Client: The target is a PepSY domain-containing protein from Microbacteriaceae.
Target sequence: MTPREAVATAQESHPGDLQSLELTTTRSGVVYRVELATAENEADVVVDATDGVLLDSRIERSDSFDPADPAISLSDVIDAQDAMQSANTIIDGPVESWTLTHSDGRLVYQVDFEGKDREIDVDAFTGDVVEIDD
Starting minibinder sequence: GKYPIMSPATIEKLLEMLKNPEKRKRVVRYVGYNAKYLEAKGDEERREKFERGLKRLLEDSEIREELVKRIREYAEKYGLDFLLEIIEN

A model of the two together, with the target as the first chain:
């Protein structure tokens, strides 16, 4: 299942603008976690990455909507595989998860590696590795 | 550790993306996100580097007029005064 298909599946259940997308491994398999928002609500939707089954959804009232932050458009970002390749230039090894999200006003893929305590941020538009000096 | 903004290598990537009509919106989003970041948190050195990089991108682009128009529309939509000042001067 592609990132685009996972977001579409989540949006069929809970309309809203994409705020973050994560691909991660659980004990039960690989899942997408999709965060969607409207002016009034946030939805957190979990989709099975293998078969596209909706595994969980939660809706909370939200007043954190910020019209100055553009919604994430997957057509505007590099593929997650390219982001993982960029992160692999810094840390060797298998990727455990990645998250496409806003971080300090920028759009990044945050890449986590198996057995490592470090996260590598990758610019979602260029694939440039963001130096972590926070 | 600085977030790389408009490095020479980044500009070359952006110019290559501009050759593909499907990737031009990605370039506009990169420009808009970084302009917003620099308006809020950037120091003068990084703002000057961004301004120089954007002007080089516009001058070296085969689609300068289209790119300026799209960047202006984005900046107006999201209220990015710093970006508007750059493309108007």
Both the modelled complexes and the verdicts on binding drawn from them are computed, not measured.

Client: Round 1 is K to N at position 25, in the binder's helix 2. In the starting design, K25 lies against the target's D76. Does a shorter, uncharged side chain do as well there?

Consultant: It does better: the mutant comes out ahead in the prediction and becomes the current lead. N25 still touches D76 and now hydrogen-bonds to it. Asparagine gives up lysine's charge, but its polar amide probably suits close contact with an acid. The gain comes despite K36, further along the helix, losing its modelled contacts with the target's A68 and D69.

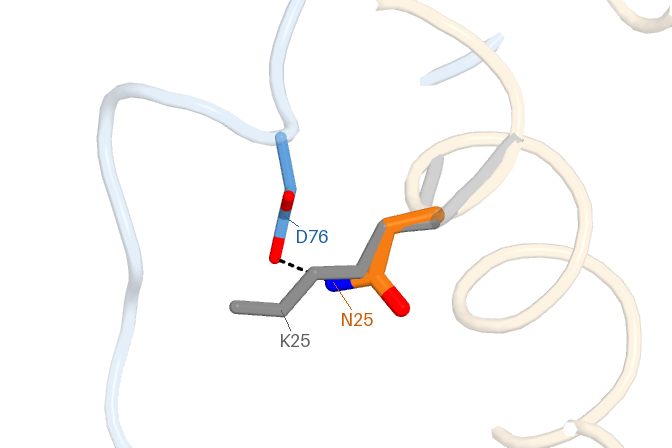
Close-up of K25N, with the old side chain in gray, the new one in orange and the target's D76 in blue. These views use one predicted model apiece and draw its polar contacts as dashes; the text goes by what most predictions agree on, which may be fewer bonds.

Client: Round 2 combines two helix 2 mutations: R to K at position 29 and Y to E at position 33. R29 touches P70, D76 and F125 on the target, with a salt bridge to D76 and a side-chain hydrogen bond to the backbone of A71. Y33 covers P70, H102, R106, L107 and F125, and hydrogen-bonds to H102 and the backbone of P70. What happens?

Consultant: The pair is a poorer predicted binder, so the K25N design stays the current lead. K29 keeps the salt bridge to D76 but loses P70 and the bond to A71. E33 holds on to P70, F125 and H102 and gains a bond to the backbone of L107, yet no longer rests against R106 or L107. Glutamate has no aromatic ring to cover that surface, which may contribute, though the round can't separate the two mutations.

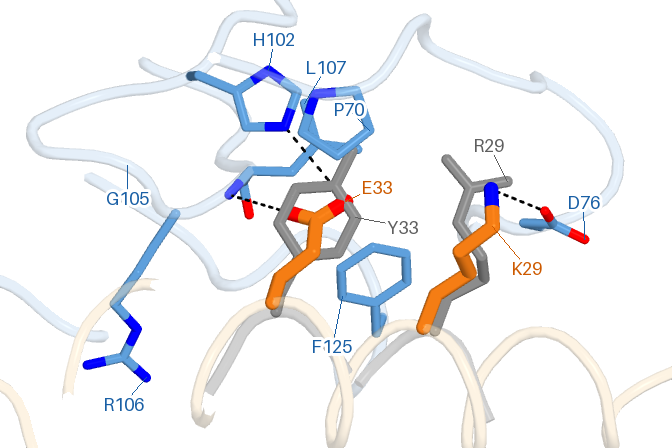
Close-up of Y33E and R29K, with the target's P70, D76, H102, G105, R106, L107 and F125.

Client: Round 3 takes R29 again, this time R to S, together with D to E at position 60. R29 has the contacts just described; D60 sits in a loop with no steady contact to the target. Is serine enough at 29?

Consultant: Not in this pairing. The double mutant is inferior by the score, and the current lead is unchanged. S29 hydrogen-bonds to D76 and still touches F125, but the salt bridge and the bond to A71 are gone; E60 makes no steady contact either. The likeliest reason is the missing positive charge beside D76. The whole pose also shifts, so some doubt remains.

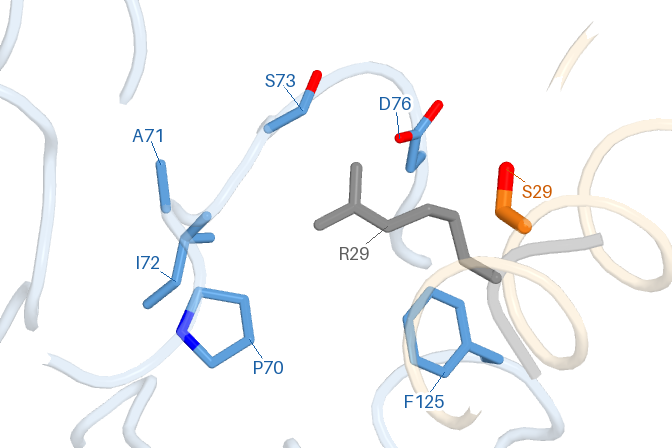
Close-up of R29S, with the target's P70, A71, I72, S73, D76 and F125.

Client: Round 4 is a single mutation, Y to D at position 37 in helix 2. In the current lead, Y37 rests against the target's R106. Could an acid facing an arginine be an improvement?

Consultant: The opposite charge sounds attractive, but the modelled interface deteriorates badly, and the current lead stands. No reliable placement emerges for the mutant, so there are no new contacts to read. A plausible reason is that aspartate is small and has no aromatic ring to lay against R106.

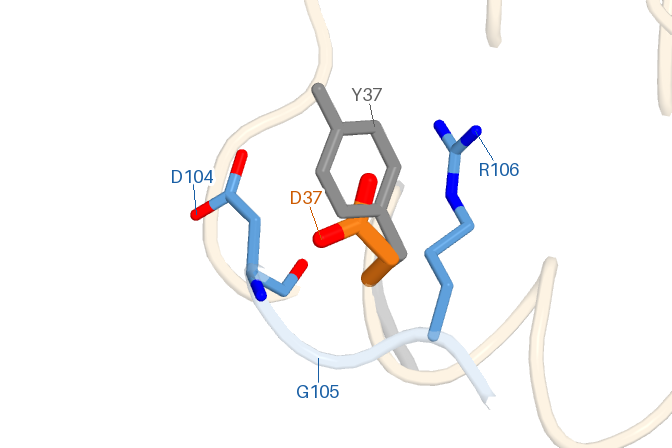
Close-up of Y37D, the variant laid onto the earlier design's pose, with the target's D104, G105 and R106.

Client: Round 5 pairs K to F at position 2, in the N-terminal loop, with Y to H at position 30 in helix 2. K2 only grazes the target's E131, while Y30 sits against F125 and T126. How does the pair fare?

Consultant: It is computed to be strongly unfavorable, and the current lead is kept. The model offers no dependable pose, so neither new side chain can be assigned contacts. Phenylalanine removes a positive charge near E131, and histidine is a smaller ring than tyrosine; either could matter, and the round doesn't say which.

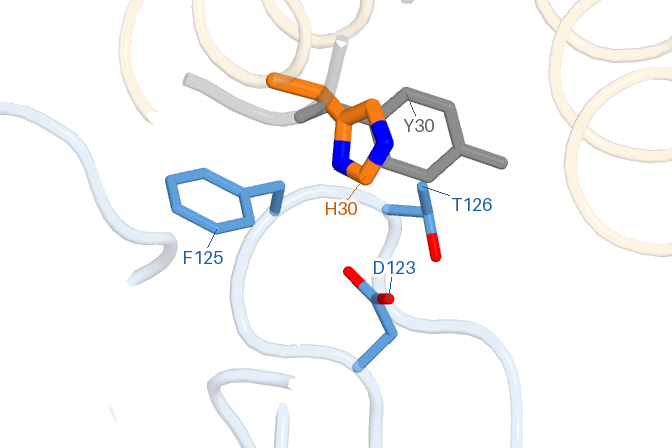
Close-up of Y30H, with the target's D123, F125 and T126.

Client: Round 6 has L to F at position 14 in helix 1 and K to M at position 41 in helix 2. L14 just reaches the target's T126, and K41 forms a salt bridge with D104. Does the extra bulk make up for the lost charge?

Consultant: No. The double mutant falls far behind in the prediction, leaving the current lead in place. Again the binder isn't placed with any confidence. Methionine can't pair with D104 as lysine does, which is one likely cost, but the larger ring at 14 may be equally to blame.

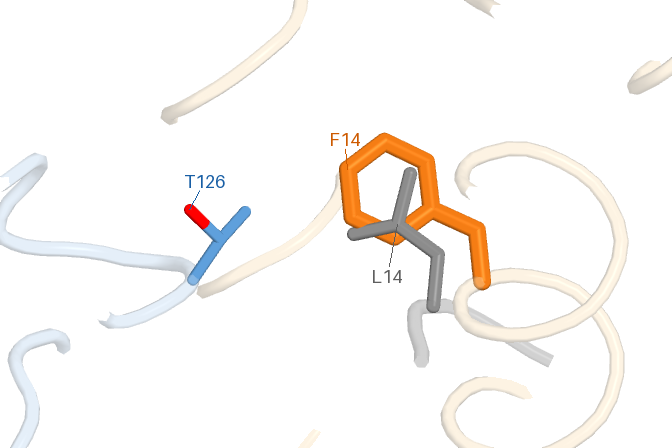
Close-up of L14F, with the target's T126.

Client: Round 7 joins N to R at position 34 and K to Q at position 36, both in helix 2. N34 lightly meets the target's R106. The side chain of K36 hydrogen-bonds to the backbone of D69. What does the prediction say?

Consultant: The modelled interface gets worse, and the current lead holds. That isn't for want of contacts: R34 hydrogen-bonds to the backbone of D104 and G105 and lies against G105 and R106, while Q36 bonds to the backbone of P67 and touches P70. One possible cost is charge, since R34 sits beside another arginine and Q36 no longer offers a positive charge near D69. Contacts made by T10, K13 and R26 are also lost.

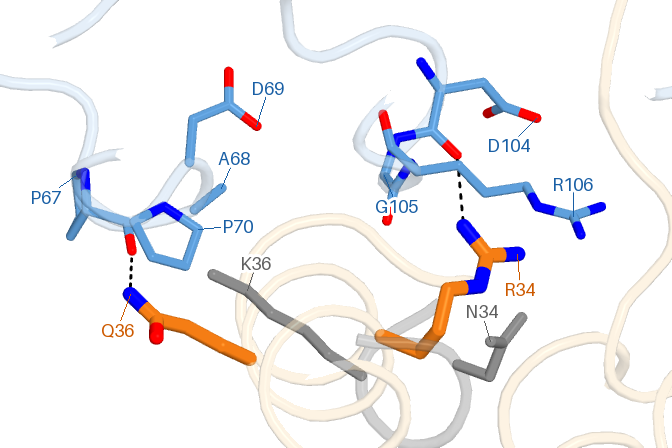
Close-up of N34R and K36Q, with the target's P67, A68, D69, P70, D104, G105 and R106.

Client: Round 8 moves to the edges: K to R at position 2 in the N-terminal loop, and A to K at position 40 in helix 2. K2 has only a faint contact with the target's E131, and A40 has no steady one. Can such marginal positions matter?

Consultant: Together they do. This is a better predicted binder and becomes the current lead, now carrying K25N, K2R and A40K. The contacts hardly explain it: R2 only skims V130 and E131, and K40 touches nothing steadily. Added positive charge near an acidic target surface may help, but the two mutations can't be ranked against each other.

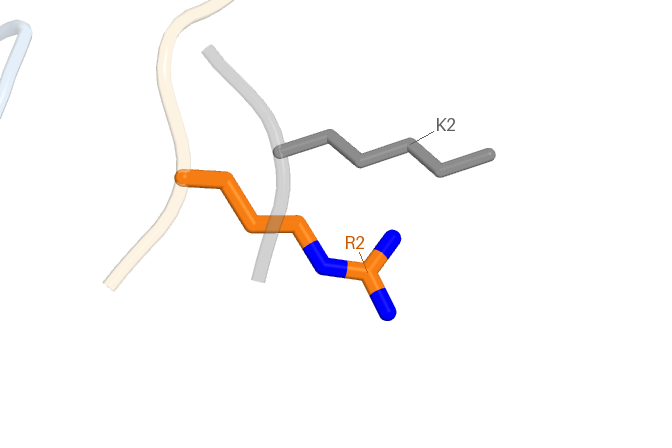
Close-up of K2R, the old binder laid onto the new pose, with no target residue close enough to be drawn.

Client: Round 9 is Y to I at position 33 on its own. Y33 lies against the target's P70, H102, R106, L107 and F125, and hydrogen-bonds to H102. Would a compact greasy side chain serve?

Consultant: It is much inferior by the score, so the current lead remains. I33 keeps only R106 and F125, and neighbouring N34 loses its hydrogen bond to R106. Isoleucine can't hydrogen-bond through its side chain, which is probably a handicap beside polar H102 and charged R106.

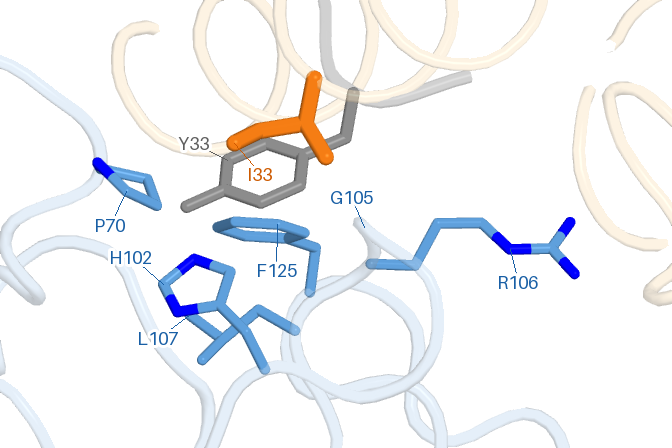
Close-up of Y33I, with the target's P70, H102, G105, R106, L107 and F125.

Client: Round 10 is K to Y at position 36, alone. In the current lead, the side chain of K36 hydrogen-bonds to the backbone of the target's A68. Can an aromatic ring take over?

Consultant: The prediction turns sharply unfavorable, and the current lead is not replaced. Y36 does rest against A68 and G105, but the hydrogen bond to A68 is gone. Tyrosine also lacks lysine's positive charge, a likely drawback so close to acidic D69.

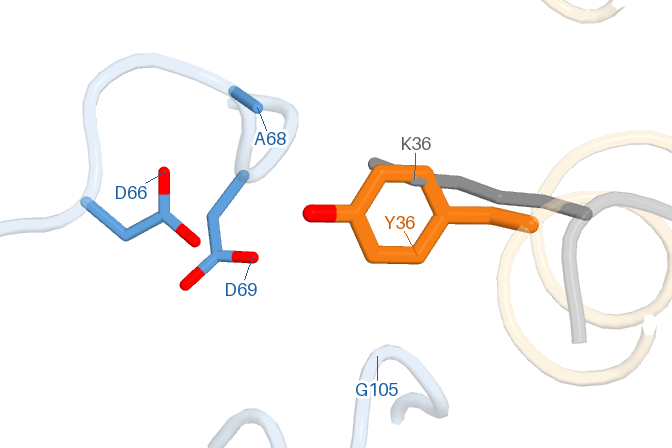
Close-up of K36Y, with the target's D66, A68, D69 and G105.

Client: Round 11 is a conservative one: M to L at position 17 in helix 1. M17 comes just within reach of the target's F125 and T126. Does so small a change register?

Consultant: It does, and for the worse: the mutant comes out behind in the prediction, and the current lead stays. L17 still skims F125 but no longer reaches T126. Leucine is shorter than methionine, which may be why, though contacts this faint explain little.

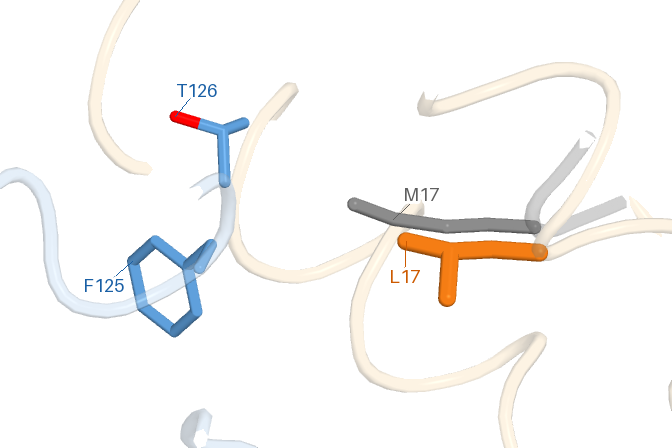
Close-up of M17L, with the target's F125 and T126.

Client: Round 12 pairs Y to V at position 3, in the N-terminal loop, with R to K at position 29. Y3 touches the target's R106 and V130 and hydrogen-bonds to D123. R29 touches D76 and F125 and has its salt bridge to D76. What is the verdict?

Consultant: A far poorer predicted binder; the current lead is untouched. V3 still meets R106 and V130 but loses the bond to D123, and K29 keeps everything listed for the arginine. Y33 also loses its bond to H102. These changes don't account for so large a drop, and the round doesn't show which mutation drives it.

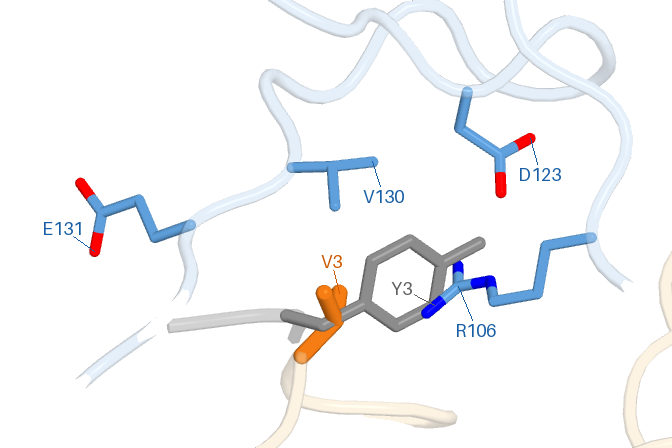
Close-up of Y3V, with the target's R106, D123, V130 and E131.

Client: Round 13 replaces two tyrosines: Y to L at position 3 and Y to S at position 33. Y3 has the same contacts as in the previous round, and Y33 still covers P70, H102, R106, L107 and F125, with its bond to H102. Can the interface spare both rings?

Consultant: In the prediction, yes. The modelled interface improves, and this design becomes the current lead, adding Y3L and Y33S to K25N, K2R and A40K. L3 now lies against D128, and its backbone hydrogen-bonds to the backbone of V129. S33 has only light contact with G105, R106, L107 and F125. Nearby, N34 gains contact with R106 and a hydrogen bond to D123. Serine is small and polar, so it may give its neighbours room, but the credit belongs to the pair.

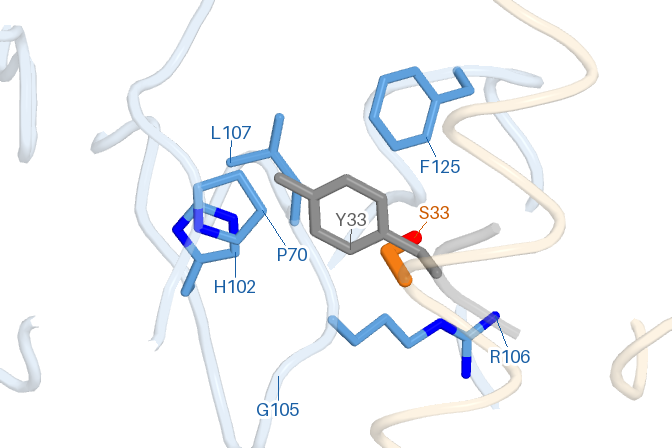
Close-up of Y33S, with the target's P70, H102, G105, R106, L107 and F125.

Client: Round 14 has R to S at position 26 and S to P at position 33, both in helix 2. The side chain of R26 hydrogen-bonds to the backbone of the target's D76 and V77, and touches D76 and F125. S33 makes the light contacts just described. Does the interface tolerate this?

Consultant: It is computed to be highly unfavorable, and the current lead remains. No trustworthy pose comes out. Serine is too short and uncharged to stand in for arginine beside D76, and proline fits poorly inside a helix; either may be responsible.

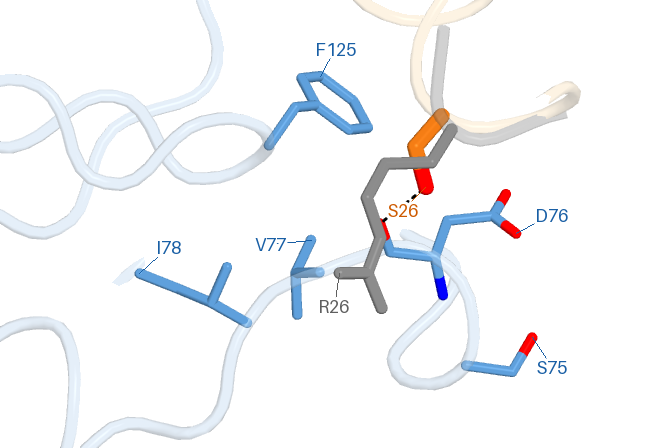
Close-up of R26S, with the target's S75, D76, V77, I78 and F125.

Client: Round 15 puts greasy residues at two charged positions in helix 2: R to L at 29 and K to F at 36. R29 pairs with the target's D76, bonds to the backbone of A71 and touches F125. K36 pairs with D69, bonds to the backbone of A68 and touches G105. Better or worse?

Consultant: Worse by the score, so the current lead holds. L29 still rests against D76 and F125, and F36 against P70 and G105, but both salt bridges and both hydrogen bonds vanish. Losing two positive charges that face acids is the probable cause, with the shares unknown.

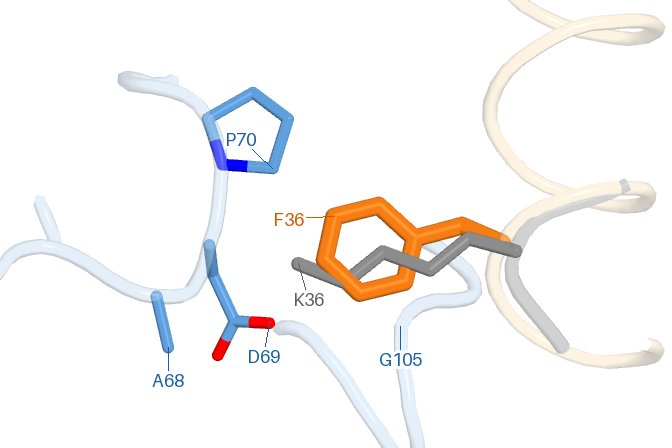
Close-up of K36F, with the target's A68, D69, P70 and G105.

Client: Round 16 combines K to L at position 13 in helix 1 with Y to K at position 37 in helix 2. K13 has a salt bridge to the target's D128 and a side-chain bond to the backbone of T126. Y37 touches D104 and R106. Might a lysine at 37 pair with D104?

Consultant: Any such benefit doesn't show: the double mutant trails far behind in the prediction, and the current lead is kept. The pose can't be trusted, so no new contacts are available. Leucine can't pair with D128, and lysine brings a like charge, without a ring, towards R106. The damage can't be divided between them.

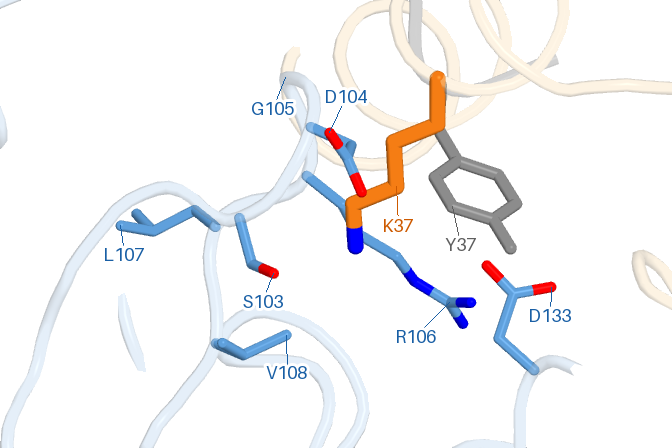
Close-up of Y37K, the variant laid onto the earlier design's pose, with the target's S103, D104, G105, R106, L107, V108 and D133.

Client: Round 17 is R to W at position 26, alone. R26 still bonds to the backbone of D76 and V77 and touches D76 and F125. Could a large ring use F125 instead?

Consultant: The modelled interface deteriorates severely, and the current lead stands. The mutant has no well-defined placement. Tryptophan offers bulk and aromaticity but no positive charge for D76, which is the likely shortfall.

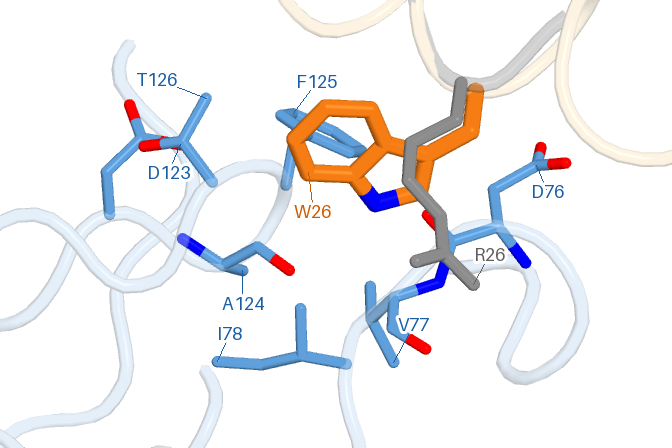
Close-up of R26W, the variant laid onto the earlier design's pose, with the target's D76, V77, I78, D123, A124, F125 and T126.

Client: Round 18 trims two residues to alanine: R to A at position 2 and S to A at position 33. R2 now lies along the target's V130, E131 and I132, while S33 keeps its light contacts. Is either side chain dispensable?

Consultant: Not both at once. The pair is a far poorer predicted binder, and the current lead is retained. Its pose is unreliable. Alanine loses the length and charge of R2 and the hydroxyl of S33, and the round doesn't reveal which loss counts more.

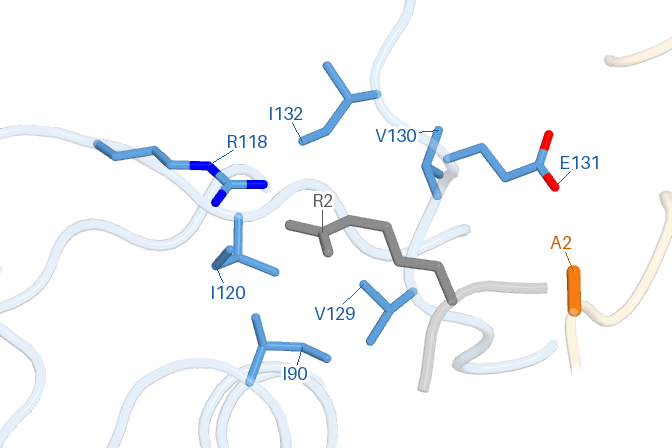
Close-up of R2A, the variant laid onto the earlier design's pose, with the target's I90, R118, I120, V129, V130, E131 and I132.

Client: Which design is best overall, then, and what does this target want from a binder?

Consultant: The best is the round 13 design, with K2R, Y3L, K25N, Y33S and A40K. It is predicted to be far better than the start.
Final sequence: GRLPIMSPATIEKLLEMLKNPEKRNRVVRYVGSNAKYLEKKGDEERREKFERGLKRLLEDSEIREELVKRIREYAEKYGLDFLLEIIEN

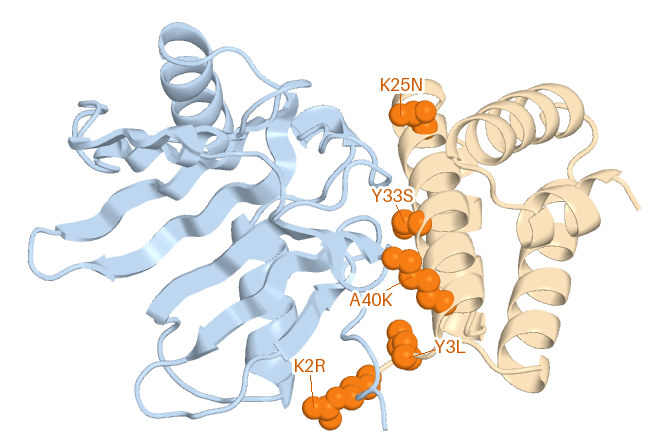
The whole final complex, target in pale blue and binder in pale orange, with the side chains that differ from the start as orange spheres.

Consultant: The predictions favor a helix 2 that presents positive charge to the target's acids. R26 is the clearest case: tryptophan alone fails there, and serine fails in a pair. R29 faces D76, and every replacement tried loses ground, though always alongside another mutation. K36, near D69, should stay a lysine; tyrosine alone is much worse, and glutamine and phenylalanine fare poorly in pairs. K13 probably serves D128 in the same way, on the evidence of one paired round.

Position 25 favors a short polar side chain, since asparagine alone improves on lysine. Position 37 favors tyrosine against R106: aspartate alone fails badly, as does lysine in a pair. Y30, against F125 and T126, is probably worth keeping, and M17 is modestly preferred to leucine.

Position 33 is subtler. Isoleucine alone is much worse, while serine succeeds together with leucine at 3; glutamate, proline and alanine all appear in losing pairs. Small and polar is the best guess there. At position 3, leucine does well in that same pair and valine badly in another, so the lesson is tentative. Arginine at 2 and lysine at 40 are favored as a pair, not individually proven.

What to avoid is swapping the charged residues that face D69, D76 or D128 for greasy or aromatic ones, and judging a mutation by its number of contacts: round 7 gains several and still loses ground.